Researcher: The target is a Sen15 domain-containing protein from Cantharellales fungi, named for a subunit of the tRNA-splicing endonuclease.

Target sequence: MEGHPCVRDPLLELCIAHHVSYKYNDLQTVCARYPKHAQSLFQTYNDMIYVQQWVDVNVVEIAELSRAIVTGRKAADEPMRIVVPCSLSENLSIKWLNDVFQNCSPIPNEIWIGIVGDDSSMVYYKLSKGIVKPPM

Starting nanobody: QVQLQESGGGLVQSGGSLRLSCAASRNLYLFPLMGWYRQAPGNQRELVASIDFYGKTEYVDSVKGRFTISRDIAENTVYLQMNSLNPEDTAVYYCKGTRYKGEGTVDYWGKGTQVTVSS

Here is the predicted structure of the unmutated complex.
């Protein structure tokens, strides 16, 4: 049985030296924890890496929202962006959007919504704090 | 519209090797899990090997050390390298792909490819 070095959890920044399991560092483990959002999370994460070729891509669980978001940079010298994976069928309310901003630390000036369609299409929208536009 | 197409089956002598391919009609980064199953006449379809998107593999004990599952994300293809074949490996081999849907998953199956190992 292979021994693993420290397993890092982006939310906790912990090194779990004794956790030698097949589920460490696994996006699919986060997807299993939030099954309602698994499709959008899995597709958005992989789209950011394999289609958009972003770097420093991480998954962050936000317990208060019962979902995960994805962070990443378009290139090493670009600012970190927060992307919230959503399915096309979700109702996005002003309250929900405010809750997303308030539960990111530090509170961001802008976020991106990654919308996954039933046909696996991806569309990204930028939303600014304080000025929320309907999705196009 | 997910379609999986297997190839590479055939007749081989005991001790020989074959490489199976499974071409997916959609990008592999849409599938959290891909796998190979087999079914001999009169038996249930059984897992042979699986690979998750990040490369973690699992094998049934009877093929461990002889078979290797792999994939090429750029070619949308999953492979099964089968070495040291014996007649007990004779079966139809099926590719399976699993995607998230709703609060669960949905499985897609290929039509299968025959592998026959003669003694």
């Amino acid at each position: 049985m292979e021994g693993h070095p420290c397993v890092r959890d982006p939310l906790l920044e912990l090194c779990i030296a004794h956790h030698v399991s097949y589920k460490y560092n696994d996006l699919q483990t986060v997807c299993a924890r939030y099954p309602k959002h698994a499709q959008s999370l899995f597709q958005t994460y992989n789209d950011m890496i394999y289609v958009q070729q972003w770097v420093d891509v991480n998954v962050v669980e936000i317990a208060e929202l019962s979902r995960a978001i994805v962070t990443g940079r378009k290139a090493a010298d670009e600012p970190m962006r927060i992307v919230v994976p959503c399915s096309l069928s979700e109702n996005l309310s002003i309250k929900w959007l405010n809750d997303v901003f308030q539960n990111c630390s530090p509170i961001p000036n802008e976020i991106w919504i990654g919308i996954v369609g039933d046909d696996s299409s991806m569309v990204y929208y930028k939303l600014s704090k304080g000025i929320v536009k309907p999705p196009m | 519209q997910v379609q999986l197409q297997e190839s590479g089956g055939g007749l081989v002598q005991s001790g020989g090797s074959l490489r199976l391919s499974c071409a997916a009609s959609r990008n592999l980064y849409l599938f959290p899990l891909m796998g190979w199953y087999r079914q001999a006449p009169g038996n249930q379809r059984e897992l042979v090997a699986s690979i998750d998107f990040y490369g973690k593999t699992e094998y049934v004990d009877s093929v461990k050390g002889r078979f290797t599952i792999s994939r090429d994300i750029a070619e949308n293809t999953v492979y099964l390298q089968m070495n040291s074949l014996n007649p007990e490996d004779t079966a139809v081999y099926y590719c399976k792909g699993t995607r998230y849907k709703g609060e669960g998953t949905v499985d897609y199956w290929g039509k299968g490819t025959q592998v026959t190992v003669s003694s």

Numbering runs sequentially along each chain, without an antibody scheme. Where is the site?

Modeller: It is a mostly helical surface around target F42, N46 and Y50, bordered by Q28, Q39 and S120. All structures and effects on binding here are computed, reflecting how a predictive model judges the interface, and none is measured.

Researcher: The first step pairs L30N in the binder's CDR1 with F53Y in CDR2. What happens?

Modeller: L30 starts against target Q43 and S120, and F53 against F42, N46 and Y50. The pair ranks higher and becomes the working design. N30 only grazes the target, while Y53 meets L27, Q28, F42 and Y45 and hydrogen bonds to N46. The added hydroxyl may help, but neither substitution is tested alone.

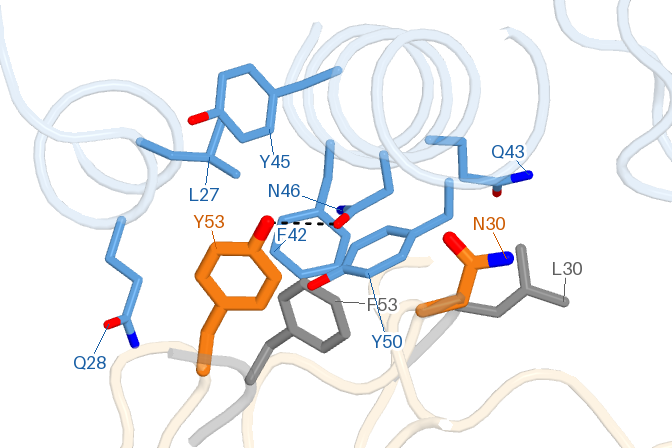
L30N and F53Y, old side chains gray and new ones orange, with target residues including Q28, F42, Q43 and N46 in blue. The close-ups each come from a single predicted structure, whose polar contacts are dashed; a bond that most other predictions lack is treated as absent in the text.

Researcher: What about F31V in CDR1?

Modeller: F31 only brushes target F42. Valine ranks far lower, with no reliable placement of the binder. So light a contact hardly explains this; the ring may support the loop's shape.

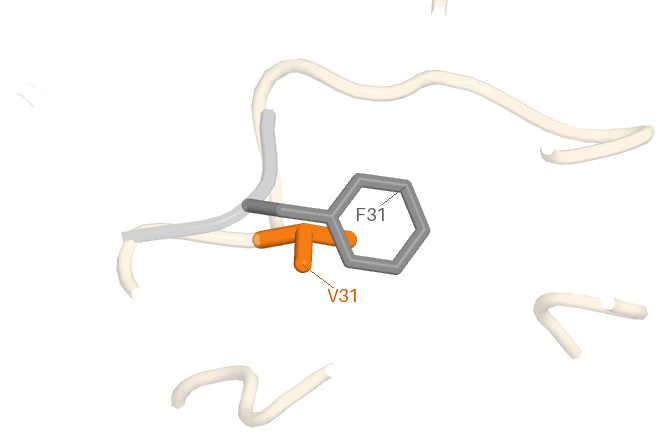
F31V in the binder's CDR1.

Researcher: And Y53L in CDR2?

Modeller: Y53 spans target L27, Q28, F42, Y45 and N46. With leucine, the design is predicted to bind much worse. L53 retains only F42, suggesting that a shorter side chain without a hydroxyl cannot bridge this surface.

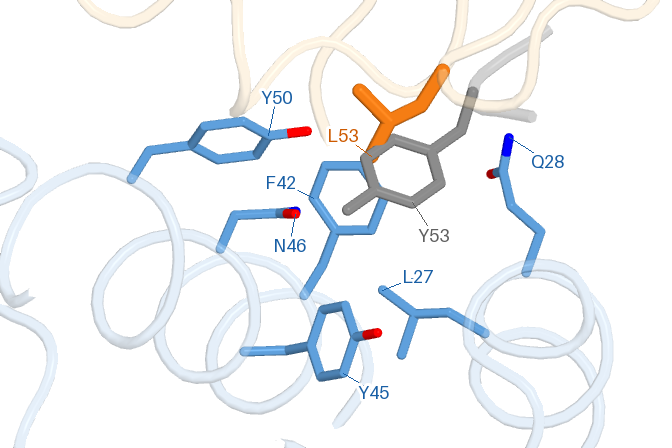
Y53L beside target L27, Q28, F42, Y45 and N46.

Researcher: How does Y29K in CDR1 fare?

Modeller: Y29 rests against target N46 and Y50, and its backbone hydrogen bonds to N46. Lysine comes out far behind in the prediction and yields no dependable pose. A flexible, charged chain is probably a poor replacement for a ring against Y50.

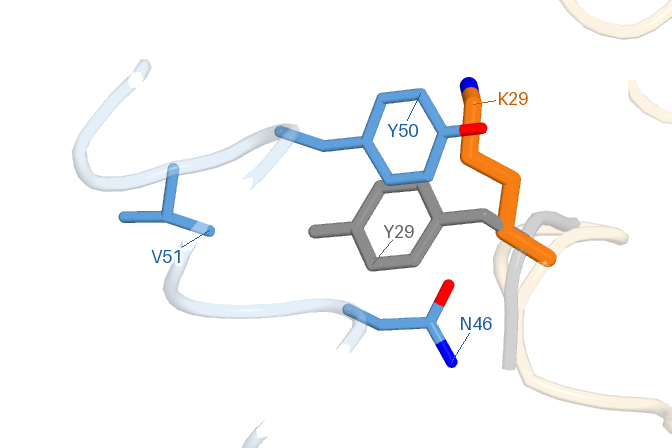
Y29K near target N46, Y50 and V51.

Researcher: What does Y100H do in CDR3?

Modeller: Y100 nestles among target C31, A38, Q39 and F42. Histidine ranks far worse, leaving the binder's position uncertain. Its smaller, more polar ring may cover this largely nonpolar patch poorly.

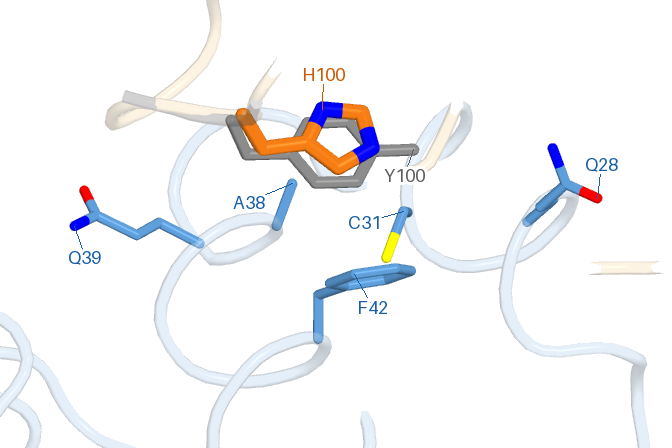
Y100H with target C31, A38, Q39 and F42.

Researcher: And P32V in CDR1?

Modeller: P32 lies against target F42. Valine is predicted to stabilize the complex, and joins N30 and Y53 in the working design. It keeps the F42 contact, while binder Y54 gains a hydrogen bond to the target's Q28 backbone and binder Y53 loses Q28 and Y45. Releasing proline's backbone constraint may let the loops settle differently.

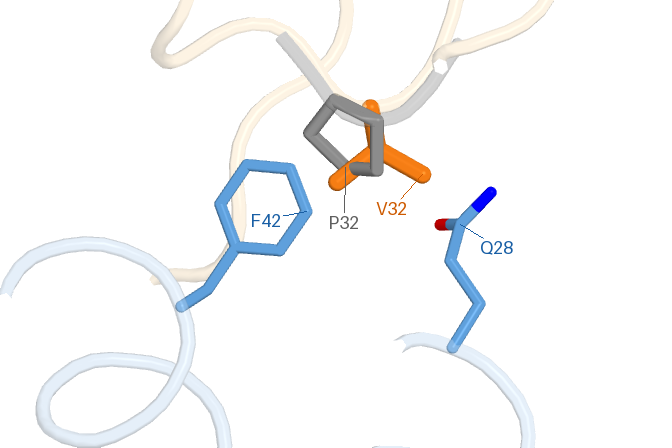
P32V next to target Q28 and F42.

Researcher: What happens with Y29W?

Modeller: Y29 still contacts target N46 and Y50, with its backbone bonded to N46. Tryptophan ranks lower. It reaches target V51 too, and binder N30 gains a hydrogen bond to S120, but the backbone bond to N46 disappears. The larger ring may pull the main chain out of position.

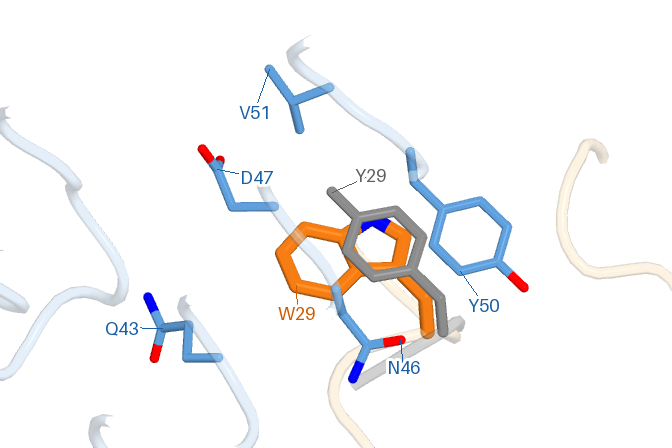
Y29W beside target N46, Y50 and V51.

Researcher: How about V32F together with Y100N?

Modeller: V32 touches target F42; Y100 covers C31, A38, Q39 and F42 and now hydrogen bonds to Q28. The pair falls far behind in the prediction, without a trustworthy pose. Phenylalanine could crowd the interface, or asparagine could leave the patch uncovered; their effects cannot be separated.

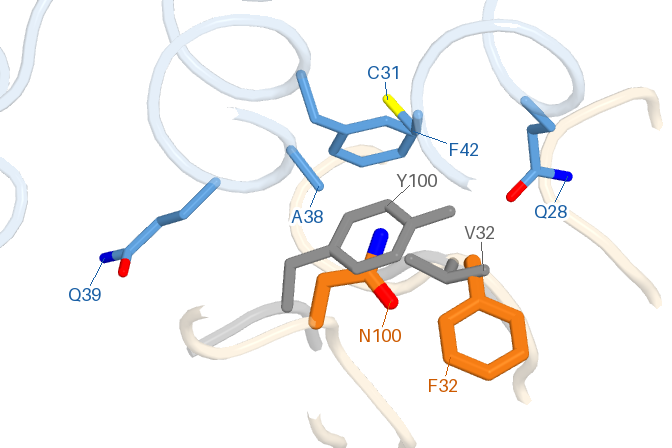
V32F and Y100N with target Q28, C31, A38, Q39 and F42.

Researcher: What about K101P in CDR3?

Modeller: K101 makes only glancing contact with target Q39. Proline ranks much lower, and no clear binding arrangement emerges. It restricts the backbone and removes an amide hydrogen, which may distort the loop carrying Y100.

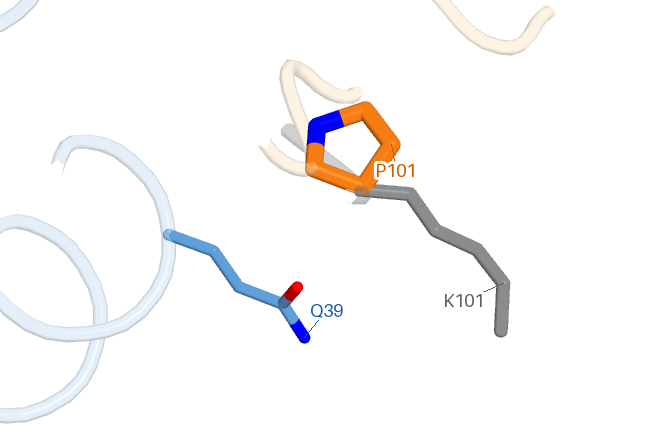
K101P near target Q39.

Researcher: And its neighbour, G102M?

Modeller: The G102 backbone hydrogen bonds to target Q39. Methionine is predicted to destabilize the complex greatly, with the binder's placement unresolved. The loop may depend on a turn or close approach that glycine permits more easily.

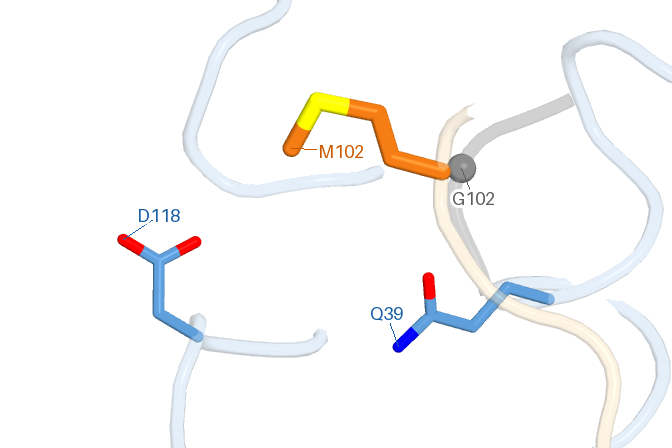
G102M with target Q39 and D118.

Researcher: Back in CDR2, what does Y53R do?

Modeller: Y53 now sits against target L27, F42 and N46, hydrogen bonding to N46. Arginine ranks far worse and gives no convincing pose. It has length and hydrogen bond donors, but its charge probably suits the leucine and phenylalanine surface poorly.

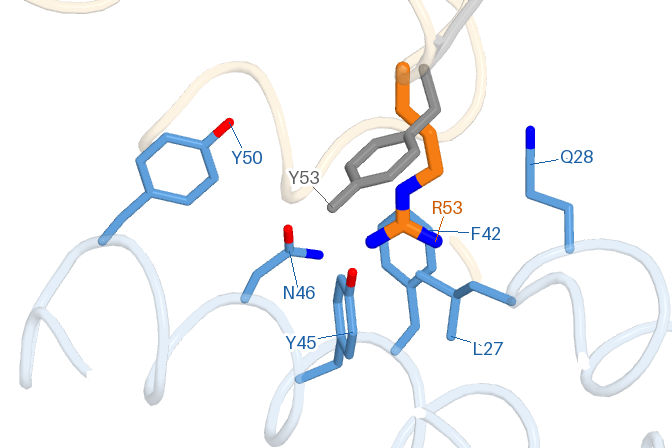
Y53R among target L27, F42, Y45 and N46.

Researcher: This step combines N30G in CDR1 with T98S in CDR3. How does it compare?

Modeller: N30 skims target F42, Q43 and N46, while T98 has no consistent target contact. The combination ranks far below the working design. G30 still skims F42 and Q43, S98 stays off the target, and binder R99 gains a hydrogen bond to S120. These contacts don't explain the drop; looser loops are one possibility.

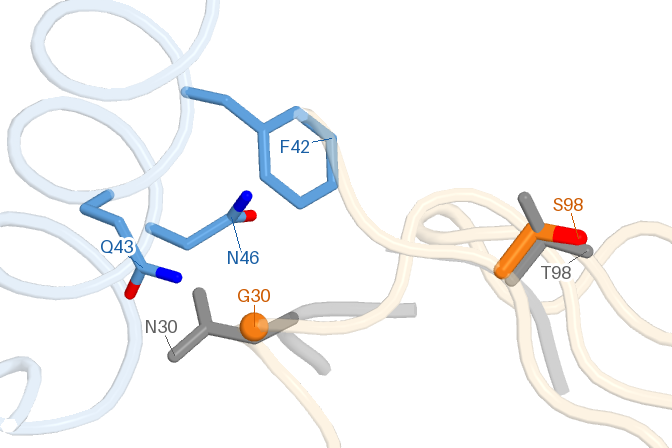
N30G and T98S with target F42, Q43 and N46.

Researcher: What about F31Y?

Modeller: F31 still has just a faint contact with target F42. Tyrosine is predicted to bind far worse. That contact persists, but the pose shifts: despite some new contacts, binder Y53 loses its hydrogen bond to target N46, and Y54 those to D26 and the Q28 backbone. Together with the valine result, this suggests that phenylalanine's exact fit helps position the loops.

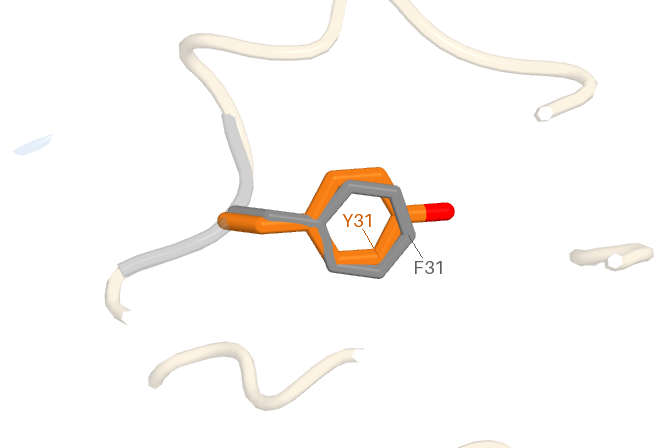
F31Y in the binder's CDR1.

Researcher: And Y54F in CDR2?

Modeller: Y54 leans on target D26 and Q28, hydrogen bonding to D26 and the backbones of L27 and Q28. Phenylalanine comes out behind in the prediction. The binder shifts, and F54 lies against N25 and D26 without those bonds. A ring may need the hydroxyl to suit this polar edge.

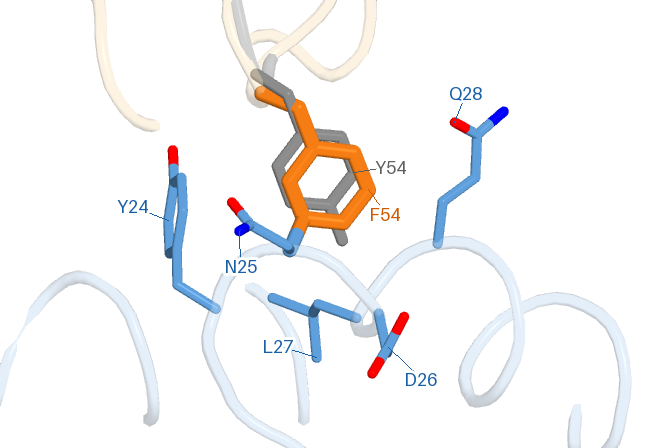
Y54F beside target N25, D26, L27 and Q28.

Researcher: How does Y53L fare now that the binder carries V32?

Modeller: The tyrosine contacts target L27 and F42 and bonds to N46. Leucine ranks worse. It touches only N46, and binder Y54 loses its bonds to target D26 and Q28, although CDR1 gains some contacts. Leucine again seems too short for this space.

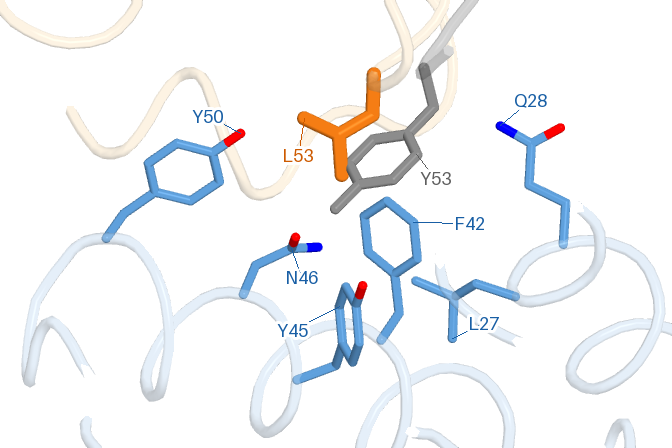
Y53L with target L27, Q28, F42 and N46.

Researcher: What happens when F31W in CDR1 is paired with Y100F in CDR3?

Modeller: F31 just reaches target F42, while Y100 lies over C31, A38, Q39 and F42 and hydrogen bonds to Q28. The pair ranks much lower. W31 makes the same faint contact, binder V32 picks up target Q28, and F100 covers the same patch but loses the hydrogen bond. The cause could be that missing bond, tryptophan's bulk within CDR1, or both.

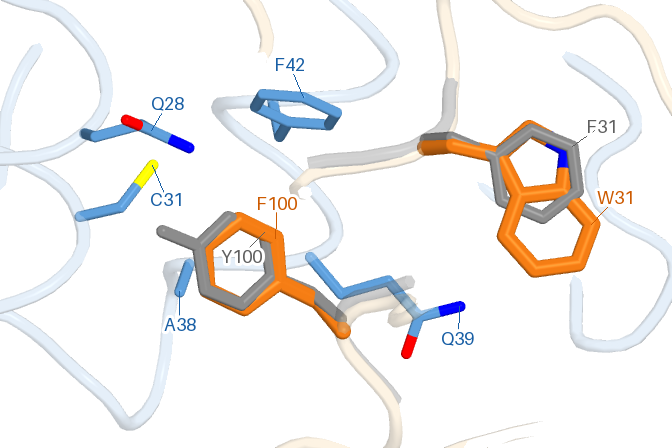
F31W and Y100F with target Q28, C31, A38, Q39 and F42.

Researcher: What about L33G in CDR1 with Y53F?

Modeller: L33 makes no lasting target contact, while Y53 meets target L27, F42 and N46. This pair is predicted to bind worse. G33 remains off the target; F53 keeps that packing and adds Y45, but loses the hydrogen bond to N46. Either the missing hydroxyl or lost internal support from leucine could be responsible.

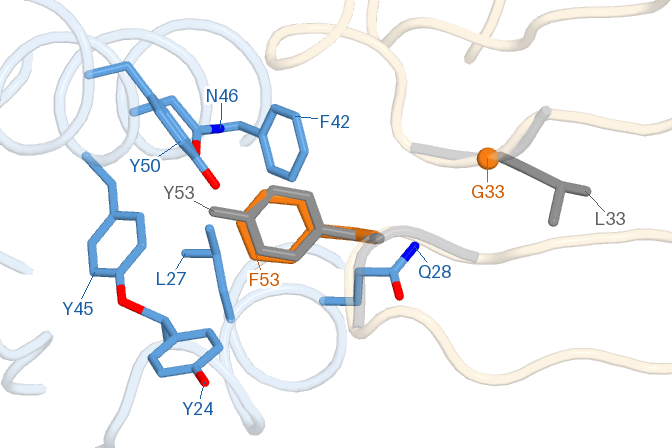
L33G and Y53F with target L27, F42, Y45 and N46.

Researcher: And Y54I in CDR2?

Modeller: Y54 rests on target D26 and Q28, with its hydrogen bonds to D26 and the L27 and Q28 backbones. Isoleucine comes out ahead in the prediction and enters the working design. I54 lies against target Y24 and N25 instead, and binder Y29, N30 and V32 gain contacts with target V51, Q43 and Q28, respectively. Binder Y53 leaves N46, and G102 loses its bond to Q39. Since phenylalanine also lacks the hydroxyl yet ranks lower, the benefit probably comes from shape: a compact, branched side chain may let the neighbouring loops fit more closely.

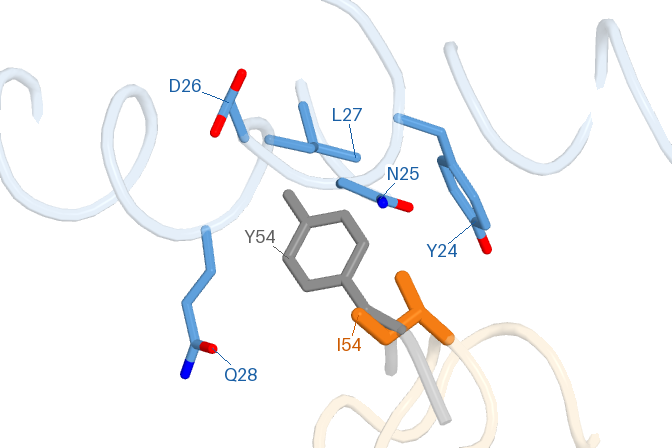
Y54I beside target Y24, N25, D26, L27 and Q28.

Researcher: Which design ranks best overall?

Modeller: The one carrying L30N, P32V, F53Y and Y54I, which ranks far higher than the start and has a confidently predicted interface.

Final nanobody: QVQLQESGGGLVQSGGSLRLSCAASRNLYNFVLMGWYRQAPGNQRELVASIDYIGKTEYVDSVKGRFTISRDIAENTVYLQMNSLNPEDTAVYYCKGTRYKGEGTVDYWGKGTQVTVSS

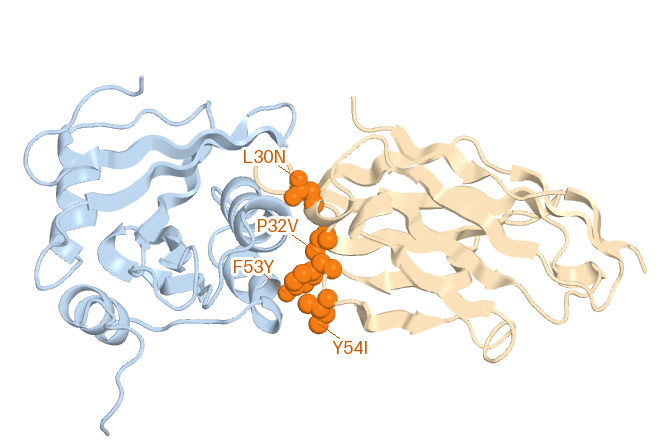
The final complex, with the target pale blue, the binder pale orange and the side chains that differ from the start as orange spheres.

Researcher: What does this target want from a binder?

Modeller: The predictions favor three binder tyrosines spread across the helical surface. Y29 lies against target N46, Y50 and V51, with its backbone bonded to N46. Y53 contacts target Y24, L27, Q28 and F42, and in the final design hydrogen bonds to the backbones of Y24, N25, L27 and Q28. Y100 covers target C31, A38, Q39 and F42. Every replacement tried for these tyrosines ranks lower, although some come paired with another substitution.

Beside them, the predictions favor compact, branched, nonpolar side chains: valine at binder position 32 against target Q28 and F42, and isoleucine at 54 against Y24 and N25. Binder N30 meets target Q43, though its own contribution is never isolated. Around the rim, binder R26 bonds to the target's D119 backbone, R99 bonds to S120, framework I73 touches Y50 and E103 touches K36, but no step tests those positions.

The predictions also favor keeping binder F31, K101 and G102, which have little contact with the target but may shape the loops. They argue against a positive charge at 29 or 53, a bulkier ring at 29, shorter side chains at 53 or 100, proline at 101 and a large side chain at 102.